The target is a stress-response A/B barrel domain-containing protein: MIKHIVMWNLAGDTPESNRQACLLLKALFEGLAGRIPGLLKIEVGVDISRIDYACDVVLYSEFDSNEALAAYATHPEHLRVRRELADSRIARHQVDYAVP

The starting binder is a nanobody: ELQLVESGGGLVQAGGSLTVSCAASGFLFVIYRMGWSRQAPGKERELVAAIGFFGVADYADTVKGRFTISRDNAKNTLYLQMNSLKPEDTAMYYCAAKYLAGLNTNLLEADYWGQGTQVTVSG

Computed backbone of the complex, before any changes:
């Protein structure tokens, strides 16, 4: 099993527009549940701390294999999510790791 | 609840321009794909244009290059700028919203509709 964990900062001119971008990203990625082969779990968290070094959102996902994770990258539903987000993801940090 | 109110319709001569707008109320606005449909007398309703929160837009082939959809997220307002208008563009124009993360993003099956604004193009 592969854990795919991504953190982003999102564009936004004001705290409210940033919060709206976070809610949109959450809705789009969590909407992938049941639509991606080998995707076992998906959750988006929105940061509540708002401290200087916190990212805005975290994607937590689990895939049954490396092959499933690789296929996810080009899956039409994932590409639709990316299209809707455009260039709103302005910083990215990621960890992928295997668990038994 | 999301509420949609259109305005700006009217009578315009062929070749002219018109902007219609749609005021939306409700904090759920961000998670909806917004758009315009139109219905001419005796015709089925058709999609005109759609736009996501970050400005990703799609257009019907019949309006590409002539119409521009935009949204002002700070004002919760949707716009349709219509240029080079033809008599065939005469229709009731409806603002629509569809939940973006659902299985179906087709605005003809929108979750919310406005009452419409009439656009009449005289030739």
């Amino acid at each position: 099993m592969i854990k795919h964990i991504v953190m982003w900062n999102l564009a936004g001119d004001t705290p409210e527009s940033n919060r709206q971008a976070c809610l949109l990203l959450k809705a789009l990625f969590e909407g992938l549940a049941g639509r991606i082969p080998g995707l076992l779990k998906i959750e988006v968290g929105v940061d509540i701390s708002r401290i200087d070094y916190a990212c805005d959102v975290v994607l937590y996902s689990e895939f049954d294999s490396n092959e499933a994770l690789a296929a996810y990258a080009t899956h039409p539903e994932h590409l639709r999510v990316r299209r809707e987000l455009a260039d709103s993801r302005i910083a990215r940090h990621q960890v992928d790791y295997a668990v038994p | 609840e999301l509420q949609l109110v259109e305005s700006g319709g009217g009578l315009v001569q062929a070749g002219g321009s018109l902007t219609v707008s749609c005021a939306a109320s409700g904090f759920l606005f961000v998670i909806y794909r917004m758009g315009w449909s139109r219905q001419a007398p005796g015709k089925e309703r058709e999609l005109v244009a759609a736009i996501g929160f970050f400005g990703v837009a799609d257009y019907a082939d019949t309006v590409k290059g002539r119409f521009t959809i935009s949204r002002d997220n700070a004002k919760n307002t949707l716009y349709l700028q219509m240029n080079s208008l033809k008599p065939e563009d005469t229709a009731m124009y409806y603002c629509a919203a569809k939940y973006l993360a659902g299985l179906n993003t087709n605005l003809l099956e929108a979750d919310y509709w406005g009452q419409g604004t009439q656009v009449t193009v005289s030739g």

Residues are numbered sequentially along each chain, without an antibody numbering scheme. The site spans two helical stretches of the target and their neighboring loops. Target Ala21, Leu24, Ala27 and Leu85 offer nonpolar surface, while Arg35, Arg80, Arg83 and Glu84 supply charge.

All three binding loops of the nanobody take part. Arg33 in CDR1 pairs with target Glu84. In CDR2, Phe53 and Phe54 meet target Leu24, and Asp58 pairs with target Arg83. CDR3 lies against target Arg35 and Arg80. All structures and binding effects here are computed rather than measured. Each round mutates the best design so far, called the template.

## Round 1: R33S and L103W

The variant carrying R33S and L103W is predicted to bind worse than the starting template. Binder Arg33 originally forms a salt bridge with target Glu84, and Leu103 rests against target Arg35. The variant has no reliable pose. Serine cannot keep the salt bridge, but either mutation could be responsible.

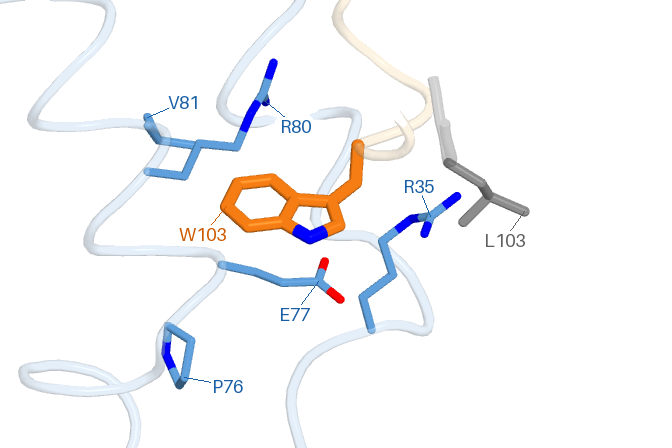
L103W near target Arg35, Glu77 and Arg80, with the old side chain gray, the new one orange and target residues blue. Only one of the repeated predictions is pictured each time, with dashes for its possible hydrogen bonds; the text counts only contacts that most of the models share.

## Round 2: L100M

L100M is predicted to enhance affinity. Methionine keeps this CDR3 position's backbone hydrogen bond to target Arg80 and its contact with Glu84, and also reaches Leu24 and Leu28. Its flexible, unbranched chain probably gives better access to that nonpolar surface. The mutation joins the template.

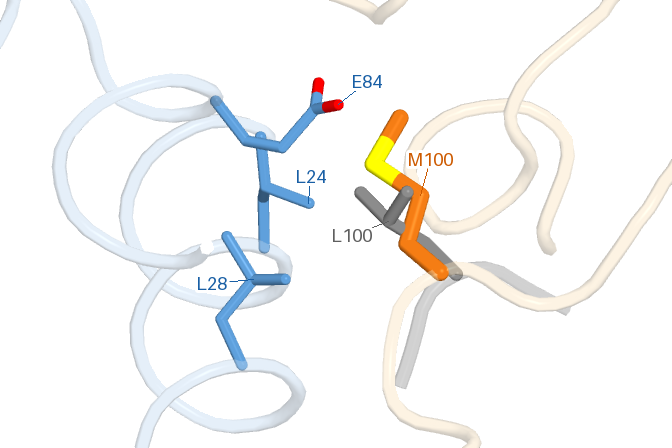
L100M with target Leu24, Leu28 and Glu84.

## Round 3: L103W

In the modelled complex, L103W alone is roughly affinity-neutral. Tryptophan lies against target Arg35 as leucine does, although binder Met100 loses touch with target Leu28. The template keeps leucine, and R33S becomes the likelier cause of the decline in round 1.

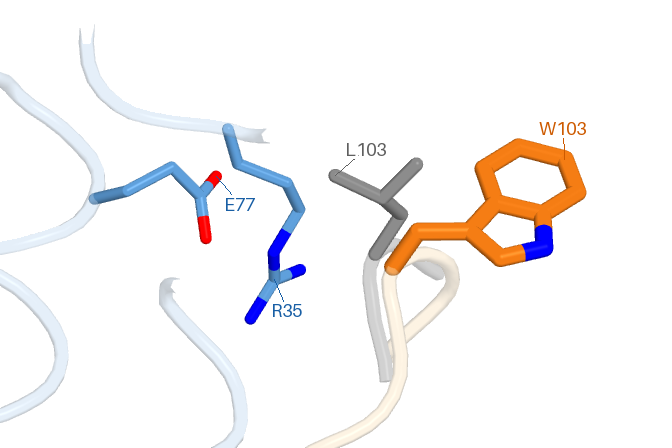
L103W with target Arg35 and Glu77.

## Round 4: V56A and T105Y

The computed effect of V56A with T105Y is strongly unfavorable. In the template, Val56 contacts target Arg83 and Thr105 contacts target Arg80. The variant cannot be placed with confidence, so lost packing at alanine and crowding by tyrosine both remain possible. Neither mutation is kept.

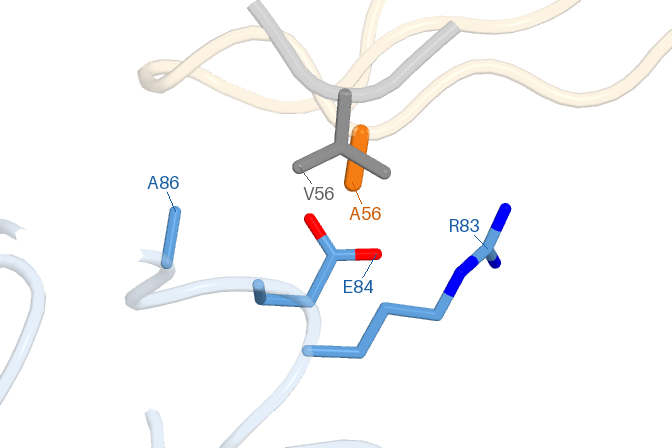
V56A with target Arg83, Glu84 and Ala86.

## Round 5: L103T and T105R

With L103T and T105R, the binder is predicted to perform on par with the template, which stays unchanged. Thr103 still meets target Arg35. Arg105 retains the contact with target Arg80 and adds a salt bridge to Glu77, but brings positive charge near both target arginines. Binder Ile31 also loses target Ala27. These gains and costs may cancel.

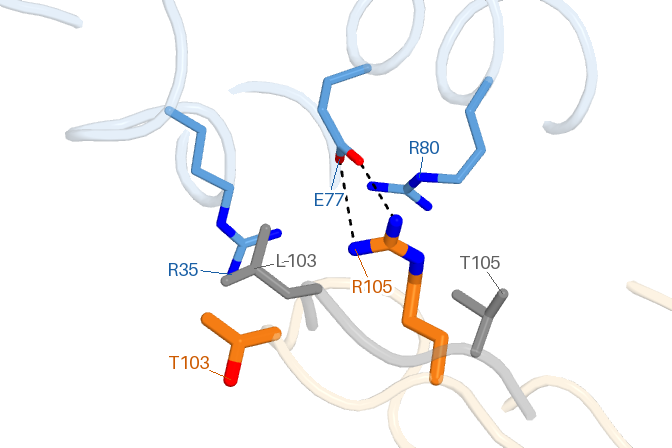
L103T and T105R with target Arg35, Glu77 and Arg80.

## Round 6: A101G

A101G seems to leave predicted affinity intact and is not adopted. Binder Ala101 touches target Ala27 and hydrogen-bonds through its backbone to Arg35, whereas glycine only grazes them. Its CDR3 neighbors may compensate, as Tyr99 picks up the Ala27 contact and the Leu103 backbone bonds to Arg35.

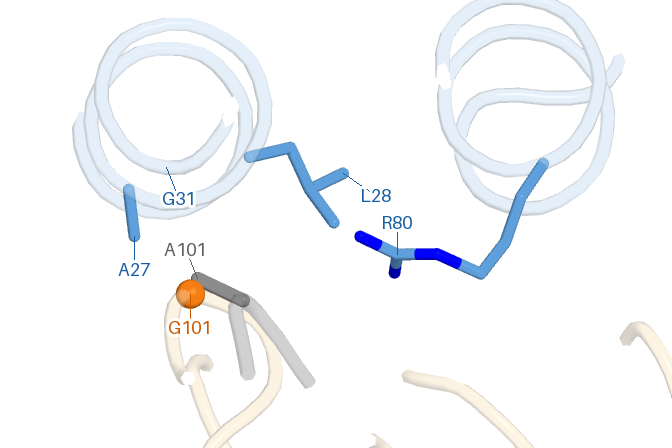
A101G with target Ala27, Leu28, Gly31 and Arg80.

## Round 7: R33G

R33G is computed to be a strongly affinity-reducing change, and no dependable pose emerges. Glycine removes the side chain that pairs with target Glu84. That salt bridge appears to outweigh any repulsion from nearby target Arg83, and the template keeps Arg33.

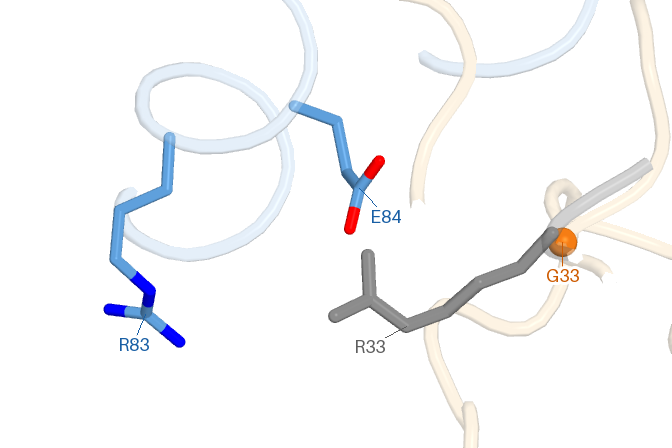
R33G with target Arg83 and Glu84.

## Round 8: I31L

The predicted effect of I31L is strongly favorable. This CDR1 side chain shifts its contact from target Ala27 to Leu24, and binder Ala101 gains a contact with target Leu28. The two isomers differ only in branching, so a better fit to the helix is the likely explanation. Leu31 is carried forward.

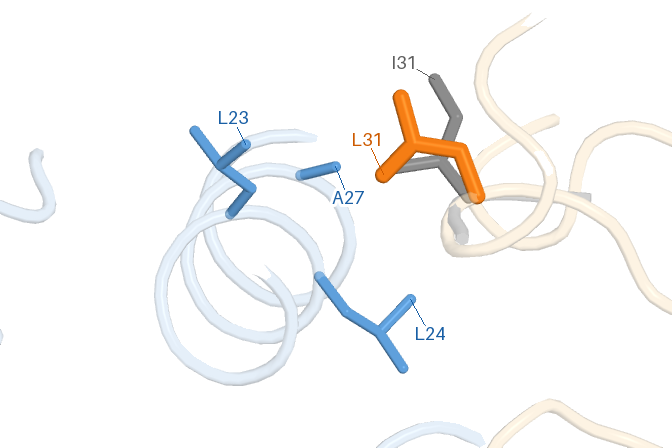
I31L with target Leu23, Leu24 and Ala27.

## Round 9: T105W

The T105W variant is expected to bind worse than the template and is set aside. Threonine contacts target Arg80, while tryptophan also reaches Leu28 and Glu84. However, binder Ala101 loses its own contact with Leu28. The rigid ring may gain its contacts by unsettling the rest of CDR3.

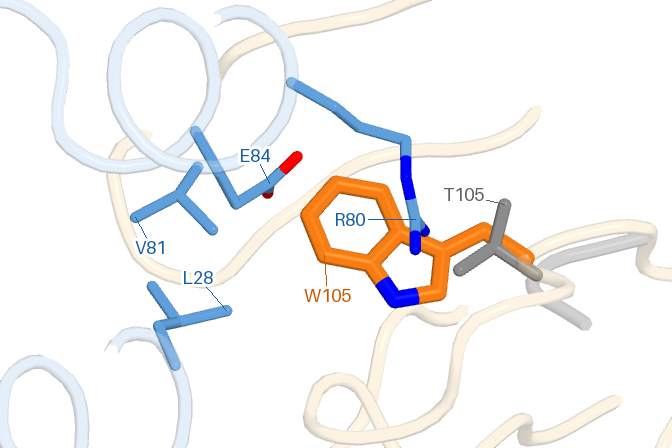
T105W with target Leu28, Arg80, Val81 and Glu84.

## Round 10: L103F

L103F appears to leave computed affinity about the same, and the template stands. Phenylalanine leans on target Arg35 just as leucine, tryptophan and threonine do, suggesting that this contact demands no particular shape.

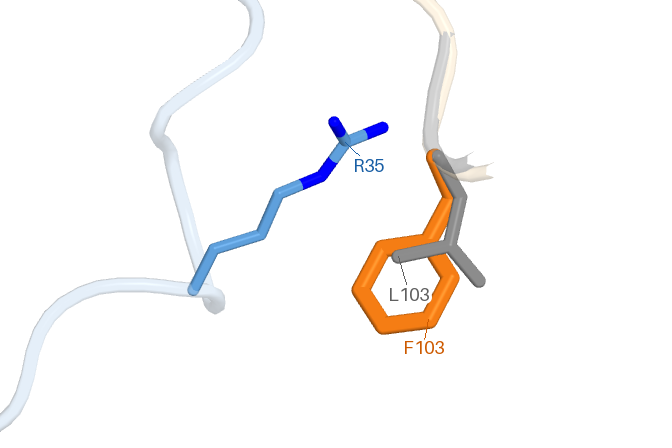
L103F with target Arg35.

## Round 11: G102Y

In the modelled complex, G102Y is an affinity-reducing change. The backbone hydrogen bond from binder Gly102 to target Arg35 disappears, and tyrosine only brushes Arg35 and Arg80. Binder Ala101 also loses target Leu28. Glycine, which stays, may permit a loop shape that larger residues resist.

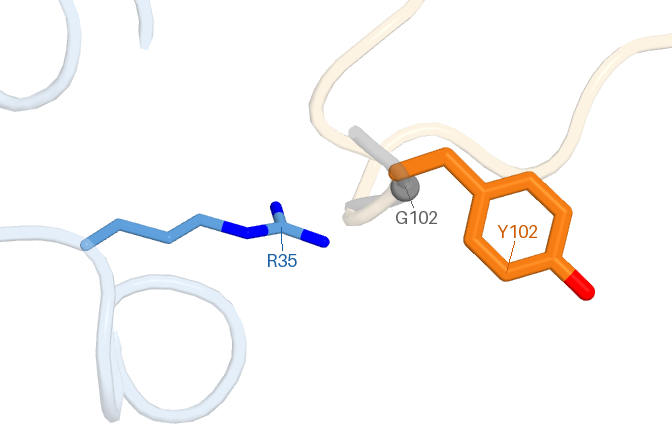
G102Y with target Arg35.

## Round 12: F53Q and G102W

Together, F53Q and G102W have a strongly unfavorable predicted effect and are dropped. Glutamine replaces a ring that rests on target Gln20 and Leu24, and tryptophan replaces the glycine bonded to target Arg35. Both could hurt, but the pose is uncertain and their contributions cannot be separated.

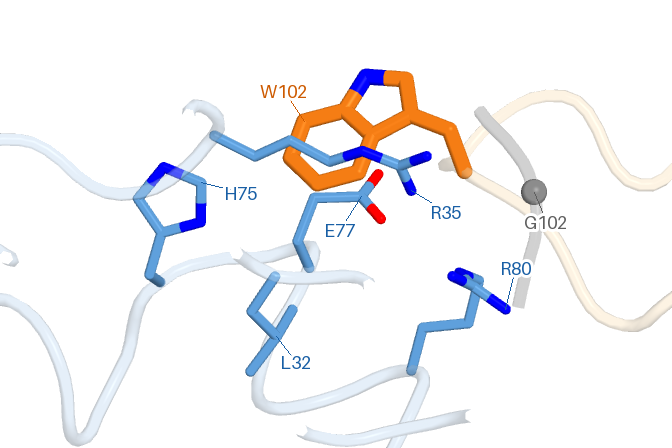
G102W, laid onto the earlier design's pose, with target Leu32, Arg35, His75, Glu77 and Arg80.

## Round 13: F53D

The F53D variant is predicted to perform far worse than the template and has no trustworthy pose. Aspartate offers a short, charged side chain where phenylalanine covers target Gln20 and Leu24. Burying charge against leucine is probably costly, and the mutation is discarded.

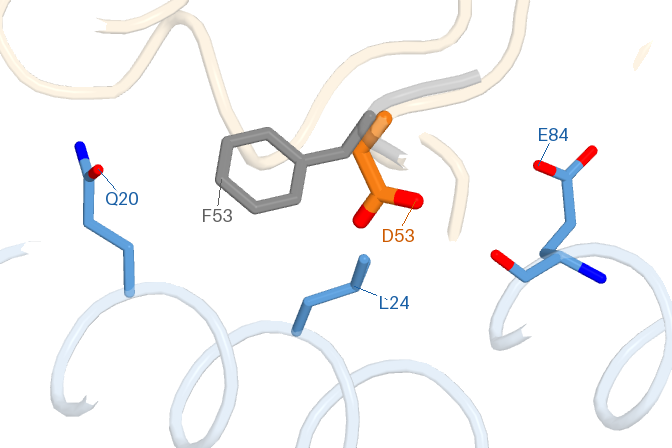
F53D, laid onto the earlier design's pose, with target Gln20, Leu24 and Glu84.

## Round 14: R33Y

R33Y sharply diminishes predicted affinity and is not kept. Tyrosine makes only marginal contact with target Glu84, where arginine forms a salt bridge. Since a large neutral residue fares poorly here, as glycine does, the position probably needs arginine's charge and reach.

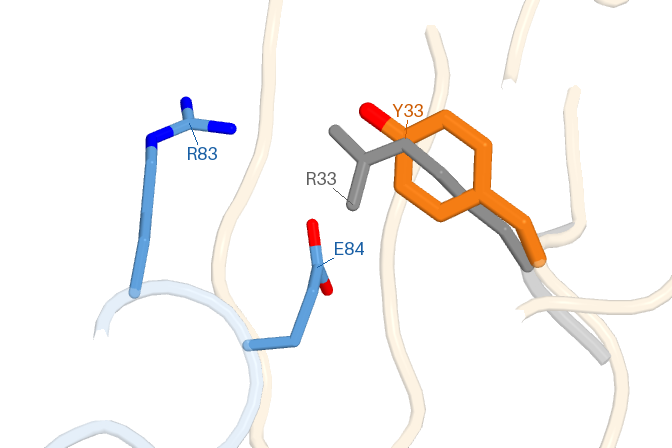
R33Y with target Arg83 and Glu84.

## Round 15: F54S

F54S is modelled as a strongly affinity-reducing change, with no convincing pose. Binder Phe54 nestles among target Ala21, Leu24, Leu85 and Ser88, spanning both helical stretches. Small, polar serine presumably leaves this mostly nonpolar patch unfilled, and phenylalanine stays.

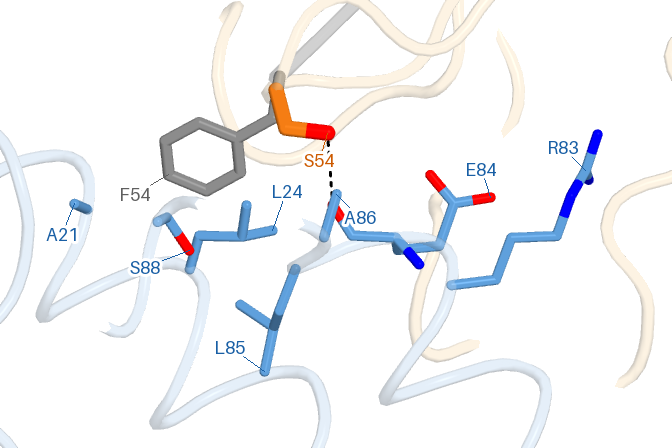
F54S with target Ala21, Leu24, Leu85, Ser88 and their neighbors.

## Round 16: F53Y and L103G

The computed effect of F53Y with L103G is favorable, and both enter the template. Tyr53 keeps an aromatic ring on target Leu24 but gives up the Gln20 contact. Gly103 loses leucine's packing against target Arg35 and only skims the surface. These contacts do not explain the gain, and neither mutation can be credited alone.

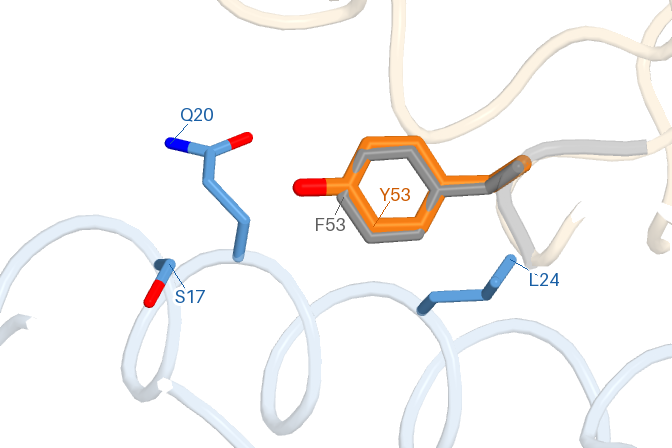
F53Y with target Ser17, Gln20 and Leu24.

## Round 17: L31I and Y53F

With L31I and Y53F, the binder is predicted to perform far worse than the template. Phe53 regains target Gln20, but Ile31 scarcely reaches target Leu24 or Ala27. Losing leucine's fit against Leu24 would agree with round 8, although Y53F may contribute. Neither reversion is kept.

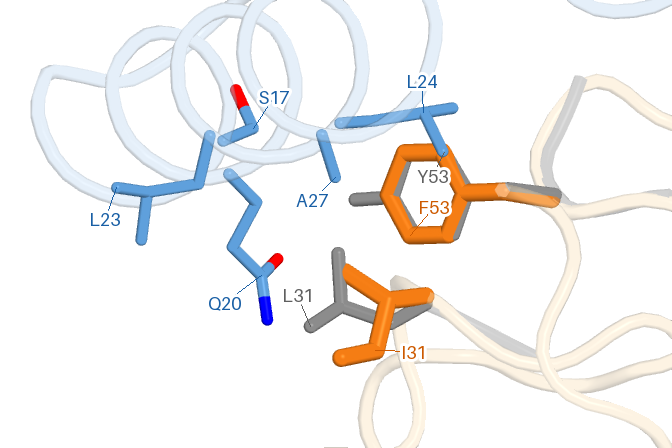
L31I and Y53F with target Gln20, Leu23, Leu24 and Ala27.

## Round 18: A101D

A101D greatly diminishes computed affinity and is rejected. Aspartate trades alanine's contact with target Ala27 for a salt bridge to Arg35. The backbone hydrogen bond to target Arg80 passes from binder Met100 to Gly102, and binder Leu31 gains target Leu23. The new bridge may not repay the cost of shifting the loop and placing charge near nonpolar surface.

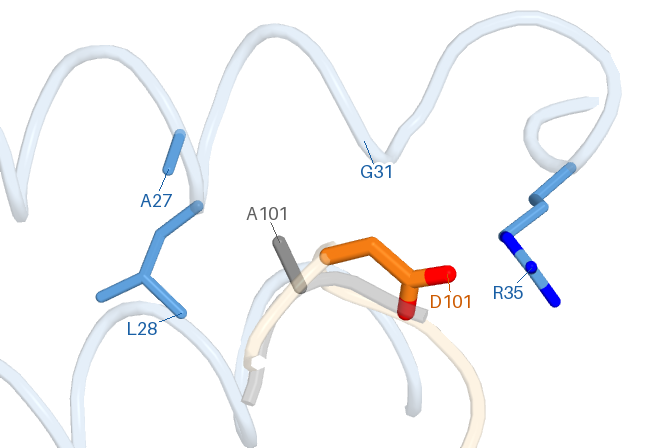
A101D with target Ala27, Leu28, Gly31 and Arg35.

## Round 19: L31I and G52A

The predicted effect of L31I with G52A is strongly unfavorable, so the template stands. Its Leu31 rests on target Leu24 and its Gly52 lightly touches target Glu84, while the variant has no reliable pose. An added methyl group might crowd CDR2, but L31I alone could explain the loss.

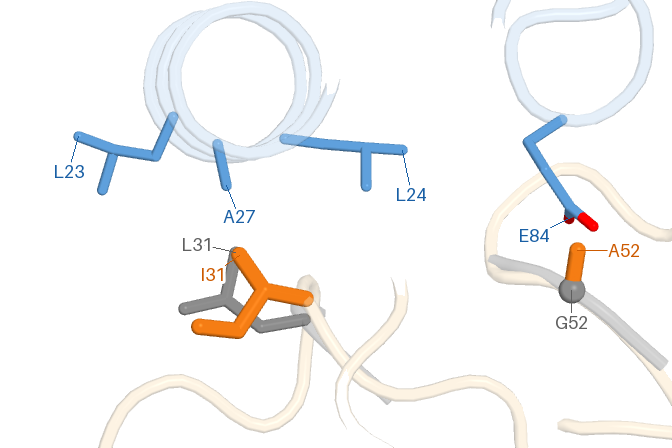
L31I and G52A with target Leu23, Leu24, Ala27 and Glu84.

## The resulting design

The best design is the round 16 variant, which carries I31L, F53Y, L100M and L103G. It has a confidently modelled interface and is predicted to bind far better than the start.

Its sequence is: ELQLVESGGGLVQAGGSLTVSCAASGFLFVLYRMGWSRQAPGKERELVAAIGYFGVADYADTVKGRFTISRDNAKNTLYLQMNSLKPEDTAMYYCAAKYMAGGNTNLLEADYWGQGTQVTVSG

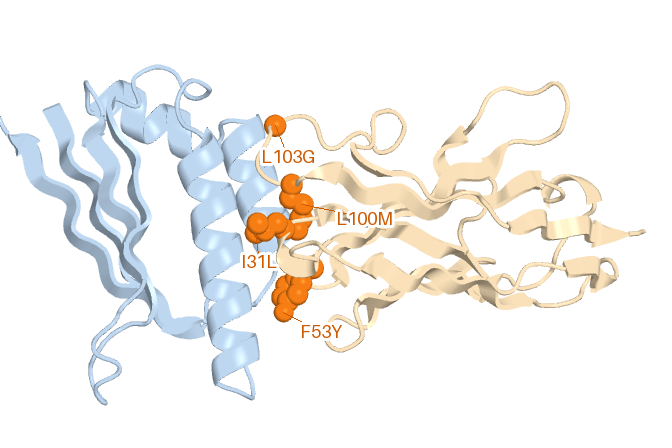
The final complex, with the target pale blue, the binder pale orange and side chains that differ from the start as orange spheres.

The predictions favor a binder that surrounds target Leu24 with well-fitted hydrophobic groups: leucine at 31, aromatic rings at 53 and 54, and methionine at 100. Beside this cluster, they favor Arg33 paired with target Glu84. Binder Val56 and Asp58 continue to meet target Arg83, though neither is tested alone.

In CDR3, the predictions favor a small, neutral residue at 101 and glycine at 102, whose backbone bonds to target Arg35. Position 103 accepts a wide range of side chains. The substitutions to avoid are those that remove the charge at 33, replace the rings at 53 or 54 with small polar groups, put aspartate at 101, or introduce bulky aromatics at 102 or 105.